# Designing a minibinder against YggL

The target is the 50S ribosome-binding protein YggL from Hymenobacter, or possibly one domain of it. Its site combines a sheet face, bearing aromatic and aliphatic side chains, with a helical N-terminal stretch rich in lysine and arginine.

Target sequence: MKKRLRKKLRLREFKTRQWWMNCKFHPGLTEGRADEVKEIFSAFANAQGLFVFRAGSAEGYAFILDGSQHYKTPTEEQRLILTSFLQSLPEVASIEDKGLGYL

Starting 94-residue binder: SKKKKDIVLDLDAIMKELKGEKGPEPLEVEINVGDEIFLRDSDGDLIPIEVLDQAYDKNRNYLIILVTDVDADEDEPDFILLKVPSKFVKKLLQ

This is the structural model for those sequences.
């Protein structure tokens, strides 16, 4: 399957690159606790000027981070700070930084 | 749980509102996490999408939704962020 959503919205000239990372949790995490982890991470990211969205389950999330201002891409410093914070959480088993991409 | 809805988000109408351009008053749509709805692209094609996550922006001018193409391969996810002006979103009354 081609990635038709990304291609269609790319033609609309969205200029903010999203930062994408996969986060796996330790086995046995409840959905409720996973939701709490997302909220904790989101609060920290919001303080850095980023929105956090998630896809996945208590086994792990794909986190997608977007800049809060038009034409602002997450900086390398922000990515390092946020990755370190997320890795410090006891629920997090591993993180794979997928890098920056466009809509 | 997933819920299929006969709801269409019109990409051109959304983009006009984001640019501050005047257009017809939009019909409000109900958007919830787990919904399967449609995105009408600029070519007029309907793309079935699932709403995976959502949040209002700081000033509640926009509902930002994370959506995926329901036909996308799980190994090659096709996620996008779509900013939907709050005026397009029907408030739940229950």
């Amino acid at each position: 399957m081609k990635k038709r959503l990304r291609k269609k919205l790319r033609l609309r000239e969205f200029k903010t690159r999203q930062w994408w990372m996969n986060c796996k949790f330790h086995p046995g995490l409840t959905e409720g606790r996973a939701d709490e982890v997302k909220e904790i991470f989101s609060a920290f990211a919001n303080a850095q000027g980023l929105f956090v969205f998630r896809a996945g389950s208590a086994e792990g999330y794909a986190f997608i981070l977007d800049g809060s201002q038009h034409y602002k891409t997450p900086t390398e410093e922000q990515r390092l700070i946020l990755t370190s914070f997320l890795q410090s959480l006891p629920e997090v088993a591993s993180i794979e930084d997928k890098g920056l991409g466009y809509l | 749980s997933k819920k299929k809805k006969d709801i269409v988000l019109d990409l051109d109408a959304i983009m006009k509102e984001l640019k501050g351009e005047k257009g017809p008053e939009p019909l409000e749509v109900e958007i919830n996490v787990g919904d399967e709805i449609f995105l009408r692209d600029s070519d007029g094609d309907l793309i079935p999408i699932e709403v995976l996550d959502q949040a209002y922006d700081k000033n509640r001018n926009y509902l930002i939704i994370l959506v995926t193409d329901v036909d996308a391969d799980e190994d090659e996810p096709d996620f996008i962020l779509l900013k939907v002006p709050s005026k397009f979103v029907k408030k739940l009354l229950q």

All structures here are predicted, and every change in binding is a model's assessment of them, not a measurement. Each trial modifies the incumbent, the best design so far, and is compared with it.

## The binder's third strand and its neighbors

Trial 1 puts asparagine in place of the binder's Leu52, and computed binding goes up. The leucine only grazes the target's Arg54 and Ala55, whereas the asparagine rests against Ala55. A smaller, polar side chain may fit this spot more comfortably, although contacts also change elsewhere. This design becomes the incumbent.

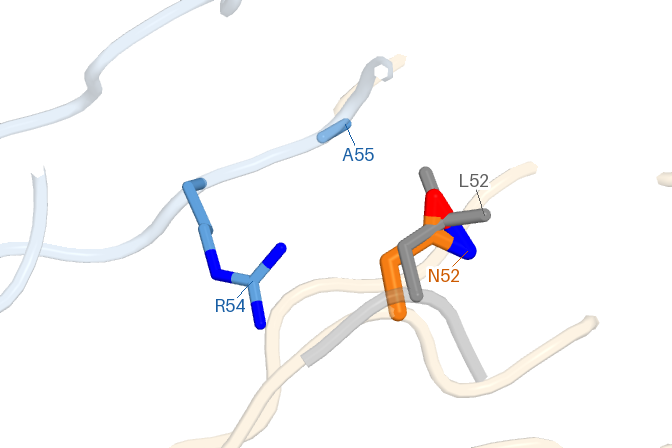
Asparagine (orange) in place of the binder's Leu52 (gray), beside the target's Arg54 and Ala55 (blue). Only one of the repeated predictions is pictured each time, with dashes for its possible hydrogen bonds; some don't hold up in repeat predictions, and the text doesn't count them.

Trial 2 combines threonine in place of Asp53, aspartate in place of Glu76 and tyrosine in place of Lys83. It ranks far worse, and the model cannot place the binder reliably. In the incumbent, Asp53 forms a salt bridge with the target's Lys38, lies against its Phe53 and hydrogen-bonds to the backbone of its Arg54. The other replaced residues touch little or nothing. Losing the salt bridge is a plausible cause, but is not isolated here.

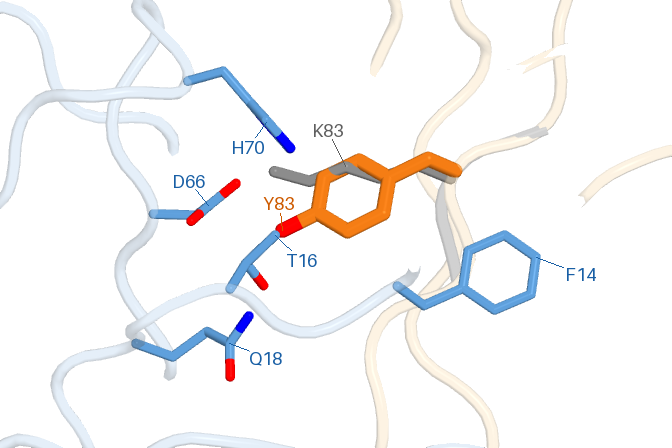
Tyrosine in place of the binder's Lys83, with the target's Phe14, Thr16 and Asp66.

Trial 3 tests tyrosine in place of Asp53 alone, which is predicted to weaken binding greatly. Again no dependable complex emerges. Tyrosine cannot supply a negative charge for the target's Lys38, and its ring may crowd the neighboring strand.

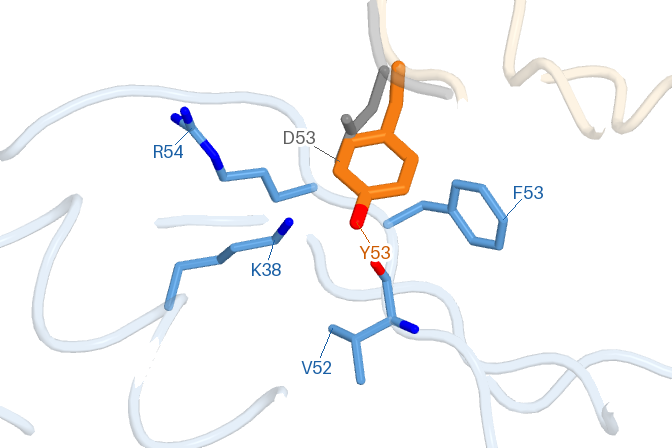
Tyrosine in place of the binder's Asp53, with the target's Lys38, Phe53 and Arg54.

Trial 4 has tryptophan in place of Ile47, phenylalanine in place of Leu81 and alanine in place of Lys83. The variant is expected to be a much weaker binder, with an uncertain placement. The incumbent's Ile47 meets the target's Arg4, while Leu81 nestles among the target's Gln18, Phe53, Ile64 and Asp66. Either new ring could be too bulky, so Asn52 remains the only replacement kept.

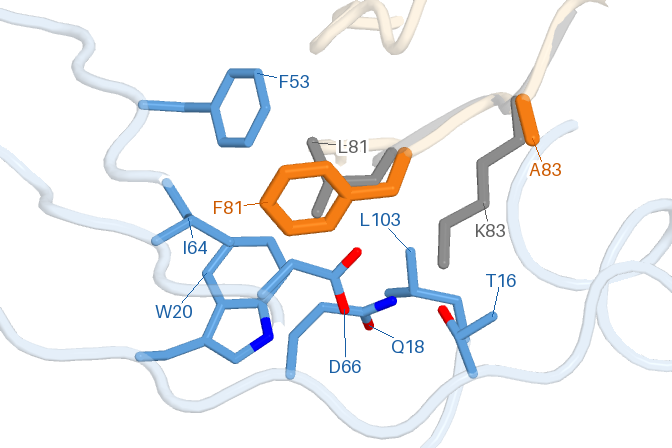
Phenylalanine and alanine in place of the binder's Leu81 and Lys83, with the target's Gln18, Phe53, Ile64 and Asp66.

## The binder's first helix and loops

With glutamate in place of Lys19 and aspartate in place of Glu76, trial 5 ranks better. The helical Lys19 touches the target's Glu13, but neither new residue holds a lasting contact. Instead the binder settles differently: its Asp53, Pro77 and Phe79 gain contacts with the target's Arg54, Trp20 and Ala62, respectively, while some others lapse. The added negative charge may suit this basic target. Both replacements are carried forward.

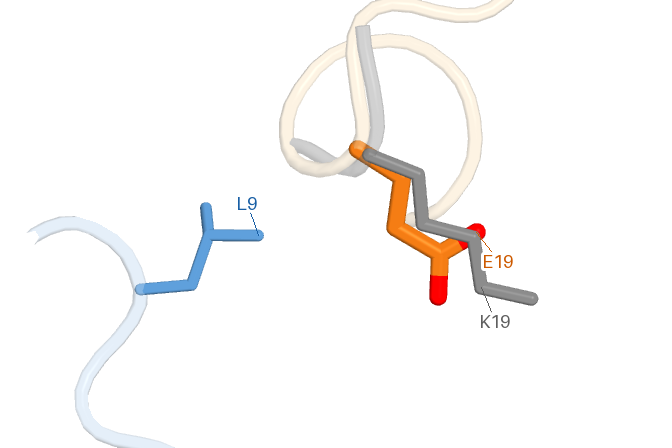
Glutamate in place of the binder's Lys19, with the target's Leu9.

Trial 6 introduces isoleucine in place of Leu18 and glutamine in place of Asn52, and computed binding goes down. The isoleucine reaches the target's Phe14, which the leucine does not, and glutamine keeps asparagine's contact with the target's Ala55. These contacts do not explain the decline, and the pair is dropped.

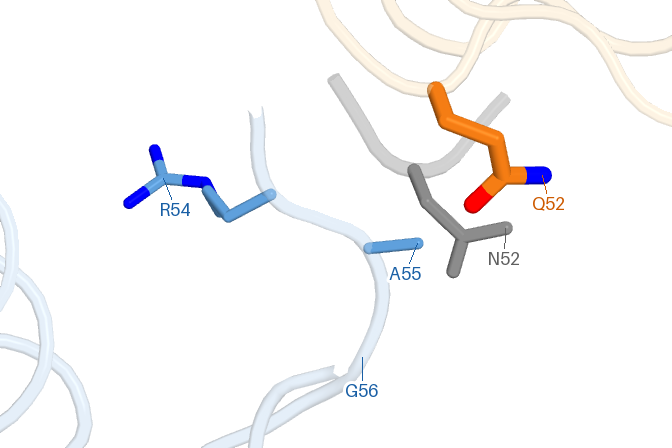
Glutamine in place of the binder's Asn52, with the target's Arg54, Ala55 and Gly56.

Proline in place of Leu27, trial 7, is predicted to strengthen binding. Neither residue makes steady contact from this loop, but elsewhere the binder's Met15 picks up the target's Arg12, and its Leu81 and Lys83 pick up the target's Phe14. Proline restricts the backbone, so it may help indirectly by steadying the loop. The incumbent now includes Pro27.

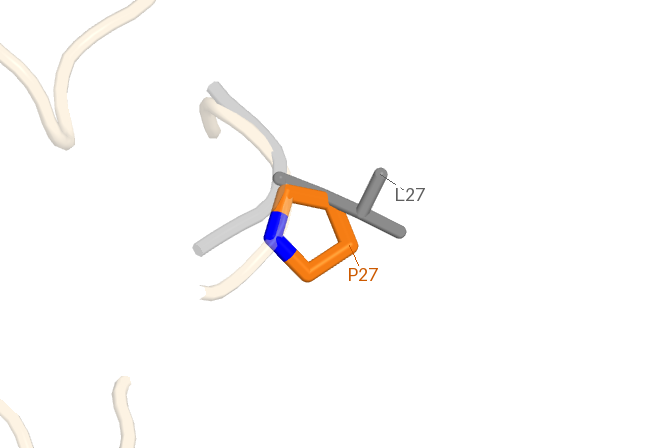
Proline in place of the binder's Leu27, with no target residue near enough to show.

## The hydrophobic center and its rim

Trial 8 pairs valine in place of Leu66 with methionine in place of Phe79, and ranks far worse. No trustworthy arrangement is found for the complex. In the incumbent, Leu66 covers the target's Phe53, Arg54 and Ile64. Phe79 lies against the target's Trp20, Ala55, Ala62 and Ile64, with a backbone hydrogen bond to its Arg6. Shortening one side chain and trading a flat ring for a flexible chain probably leaves this surface poorly filled, though their effects cannot be separated.

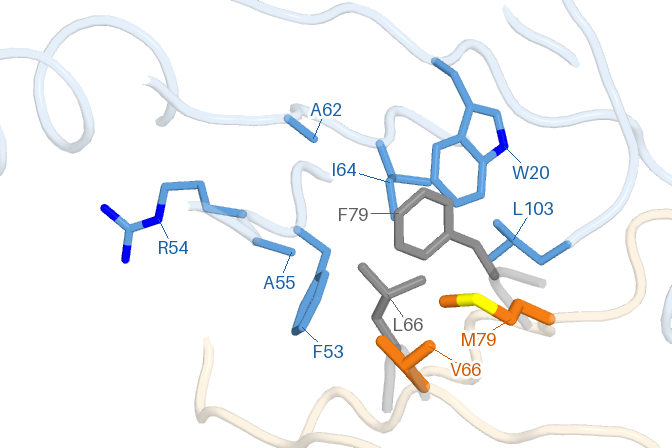
Methionine and valine in place of the binder's Phe79 and Leu66, with the target's Trp20, Phe53 and Ile64.

In trial 9, with phenylalanine in place of Leu39, threonine in place of Ile80 and arginine in place of Leu81, computed binding falls sharply. The binding geometry becomes uncertain too. The incumbent's Leu39 just brushes the target's Leu5, but Ile80 sits against the target's Leu5, Arg6 and Leu9, and Leu81 against a patch that includes the target's Phe14 and Phe53. Polar groups may be costly to bury among these greasy side chains. None of the replacements is kept.

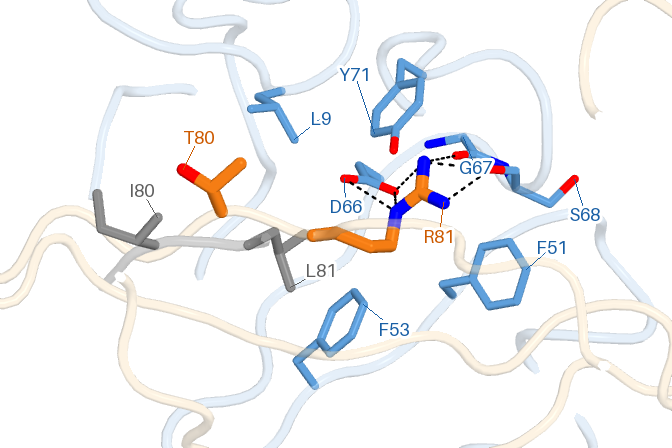
Arginine and threonine in place of the binder's Leu81 and Ile80, with the target's Leu9, Phe53 and Asp66.

Trial 10 brings aspartate in place of Asn32, lysine in place of Asn59 and glutamate in place of Asp69. This design is expected to be a stronger binder. Position 32 stays clear of the target, Lys59 newly skims the target's Gln69, and position 69 gives up a faint contact with the target's Lys2. The clearer gains are indirect: the binder's Ala55 meets the target's Phe51, and its Arg60 lies along the target's Gln69 and hydrogen-bonds to its Tyr71. Contacts with the target's Arg4 and Phe14 fade. No single replacement can be credited, and all three join the incumbent.

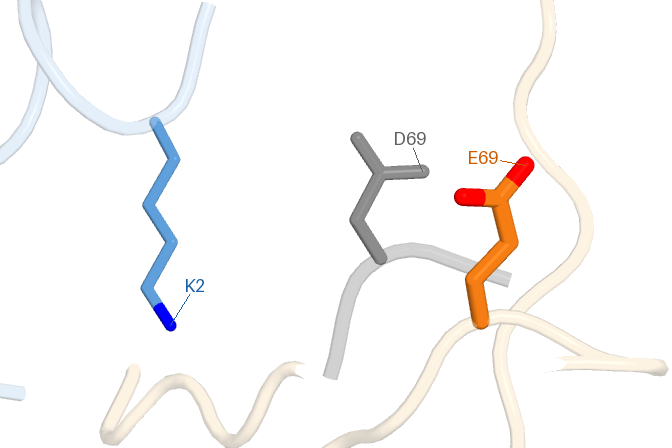
Glutamate in place of the binder's Asp69, with the target's Lys2.

Trial 11, with valine in place of Ile47 and alanine in place of Asn52, is predicted to weaken binding. Position 47 exchanges a glancing contact with the target's Met1 for contact with its Leu9. Alanine preserves both the contact with the target's Ala55 and a backbone hydrogen bond to its Arg54, which needs no particular side chain. The cost may lie at the binder's Phe79, which loses the target's Ile64 and Leu103. The incumbent stands.

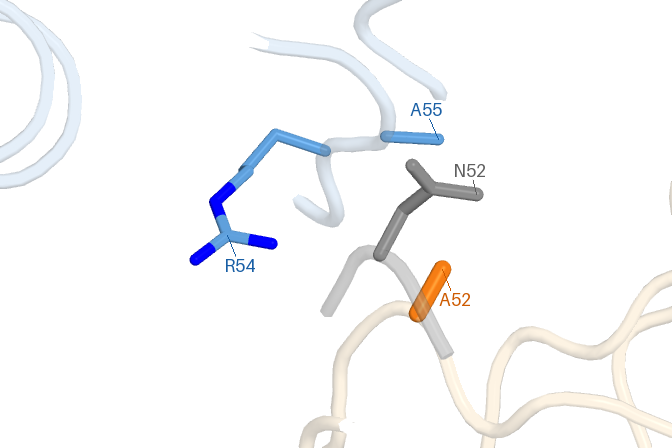
Alanine in place of the binder's Asn52, with the target's Arg54 and Ala55.

## Around the binder's helix and across the sheet

Trial 12 restores lysine in place of Glu19, and computed binding drops steeply. Neither side chain has a stable partner, yet the binder moves. It gains contacts with the target's Lys8 and Leu9, while its Asp78 leaves the target's Lys2 and its Phe79 leaves the target's Leu103. This lone reversal supports keeping glutamate, perhaps because lysine is repelled at a distance by the target's basic helix.

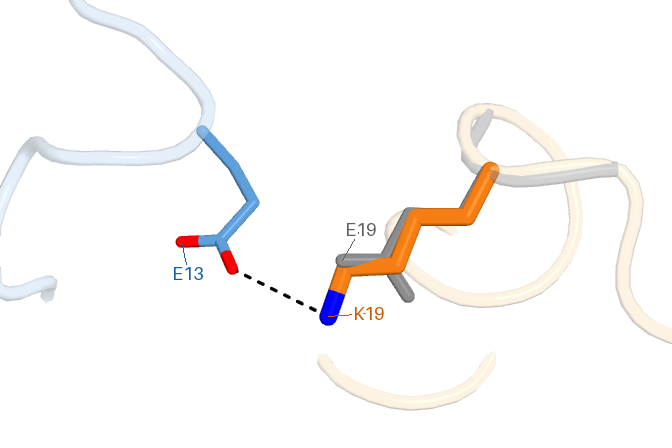
Lysine in place of the binder's Glu19, with the target's Glu13.

Leucine in place of Asn52 and tyrosine in place of Leu81 make trial 13 rank far worse. The model offers no reliable complex. This variant undoes the replacement from trial 1 and puts a ring where the incumbent's leucine fits among the target's Gln18, Phe53, Asp66 and Leu103. Every residue tried at position 81 is larger than leucine, which suggests limited room, although none is tested alone.

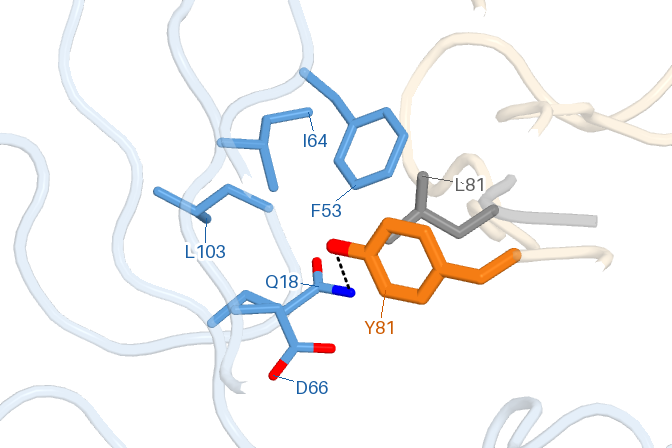
Tyrosine in place of the binder's Leu81, with the target's Gln18, Phe53, Asp66 and Leu103.

Trial 14 places glutamate in place of Leu82 and is expected to give a much weaker binder, whose position is left unresolved. Leu82 has no persistent target contact, so contacts do not account for this. A charge here may disturb the binder's own fold or the strand carrying its Leu81.

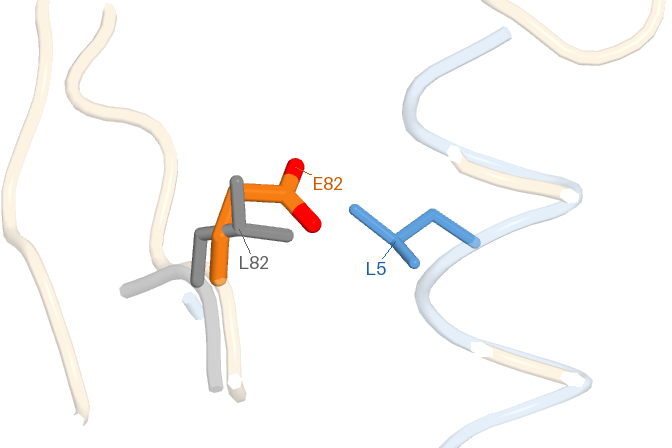
Glutamate in place of the binder's Leu82, with the target's Leu5.

With tryptophan in place of Asp53, trial 15 ranks far worse and yields no convincing placement. Like threonine and tyrosine, tryptophan cannot reproduce the salt bridge to the target's Lys38. A larger nonpolar surface near the target's Phe53 does not appear to compensate.

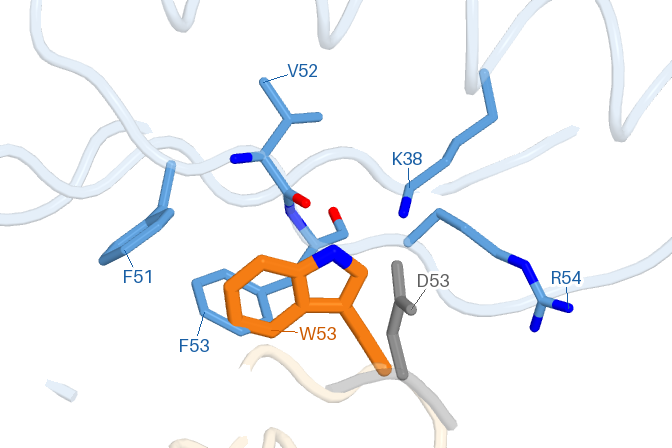
Tryptophan in place of the binder's Asp53, with the target's Lys38, Phe53 and Arg54.

Trial 16 uses tyrosine in place of Arg60 and methionine in place of Pro77, and computed binding goes far down. Arg60 hydrogen-bonds to the target's Tyr71 and Ser68 backbone, whereas tyrosine bonds to the target's Gln69 instead. Methionine loses proline's contact with the target's Trp20. The binder also shifts, and its Asn52 parts from the target's Arg54 and Ala55. Either replacement could be responsible, and neither is kept.

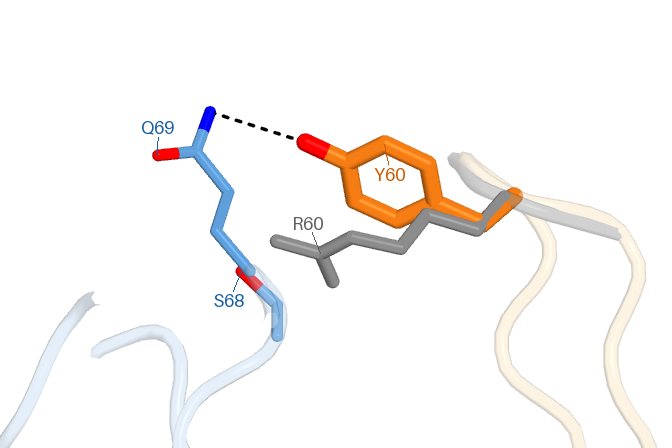
Tyrosine in place of the binder's Arg60, with the target's Ser68 and Gln69.

## The interface as a whole

The best design comes from trial 10 and carries Glu19, Pro27, Asp32, Asn52, Lys59, Glu69 and Asp76. It ranks far better than the start, and its interface is predicted with confidence.

Final binder: SKKKKDIVLDLDAIMKELEGEKGPEPPEVEIDVGDEIFLRDSDGDLIPIEVNDQAYDKKRNYLIILVTEVDADEDDPDFILLKVPSKFVKKLLQ

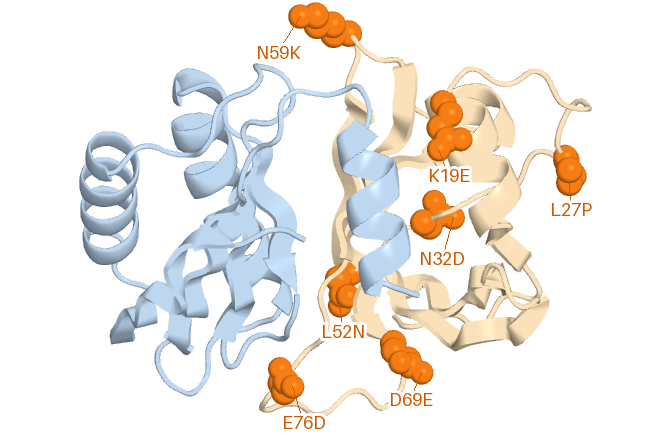
The final complex, with the target pale blue, the binder pale orange and side chains that differ from the start as orange spheres.

The predictions favor a hydrophobic center, with the binder's Ile64, Leu66, Phe79 and Leu81 covering the sheet around the target's Trp20, Phe51, Phe53 and Ile64. The binder's Pro77 adds contact with that tryptophan. Around this center, they favor a small acid at binder position 53 for the target's Lys38, a compact asparagine at 52, and arginine at 60 for the target's Ser68 to Tyr71 loop. The binder's Asp78 pairs with the target's Lys2. Away from direct contact, glutamate at 19 and proline at 27 are preferred.

The clearest things to avoid in the binder are aromatic rings at 53, lysine at 19 and glutamate at 82. Combined replacements also caution against enlarging Leu81, trimming Leu66, removing the ring of Phe79 or making position 80 polar.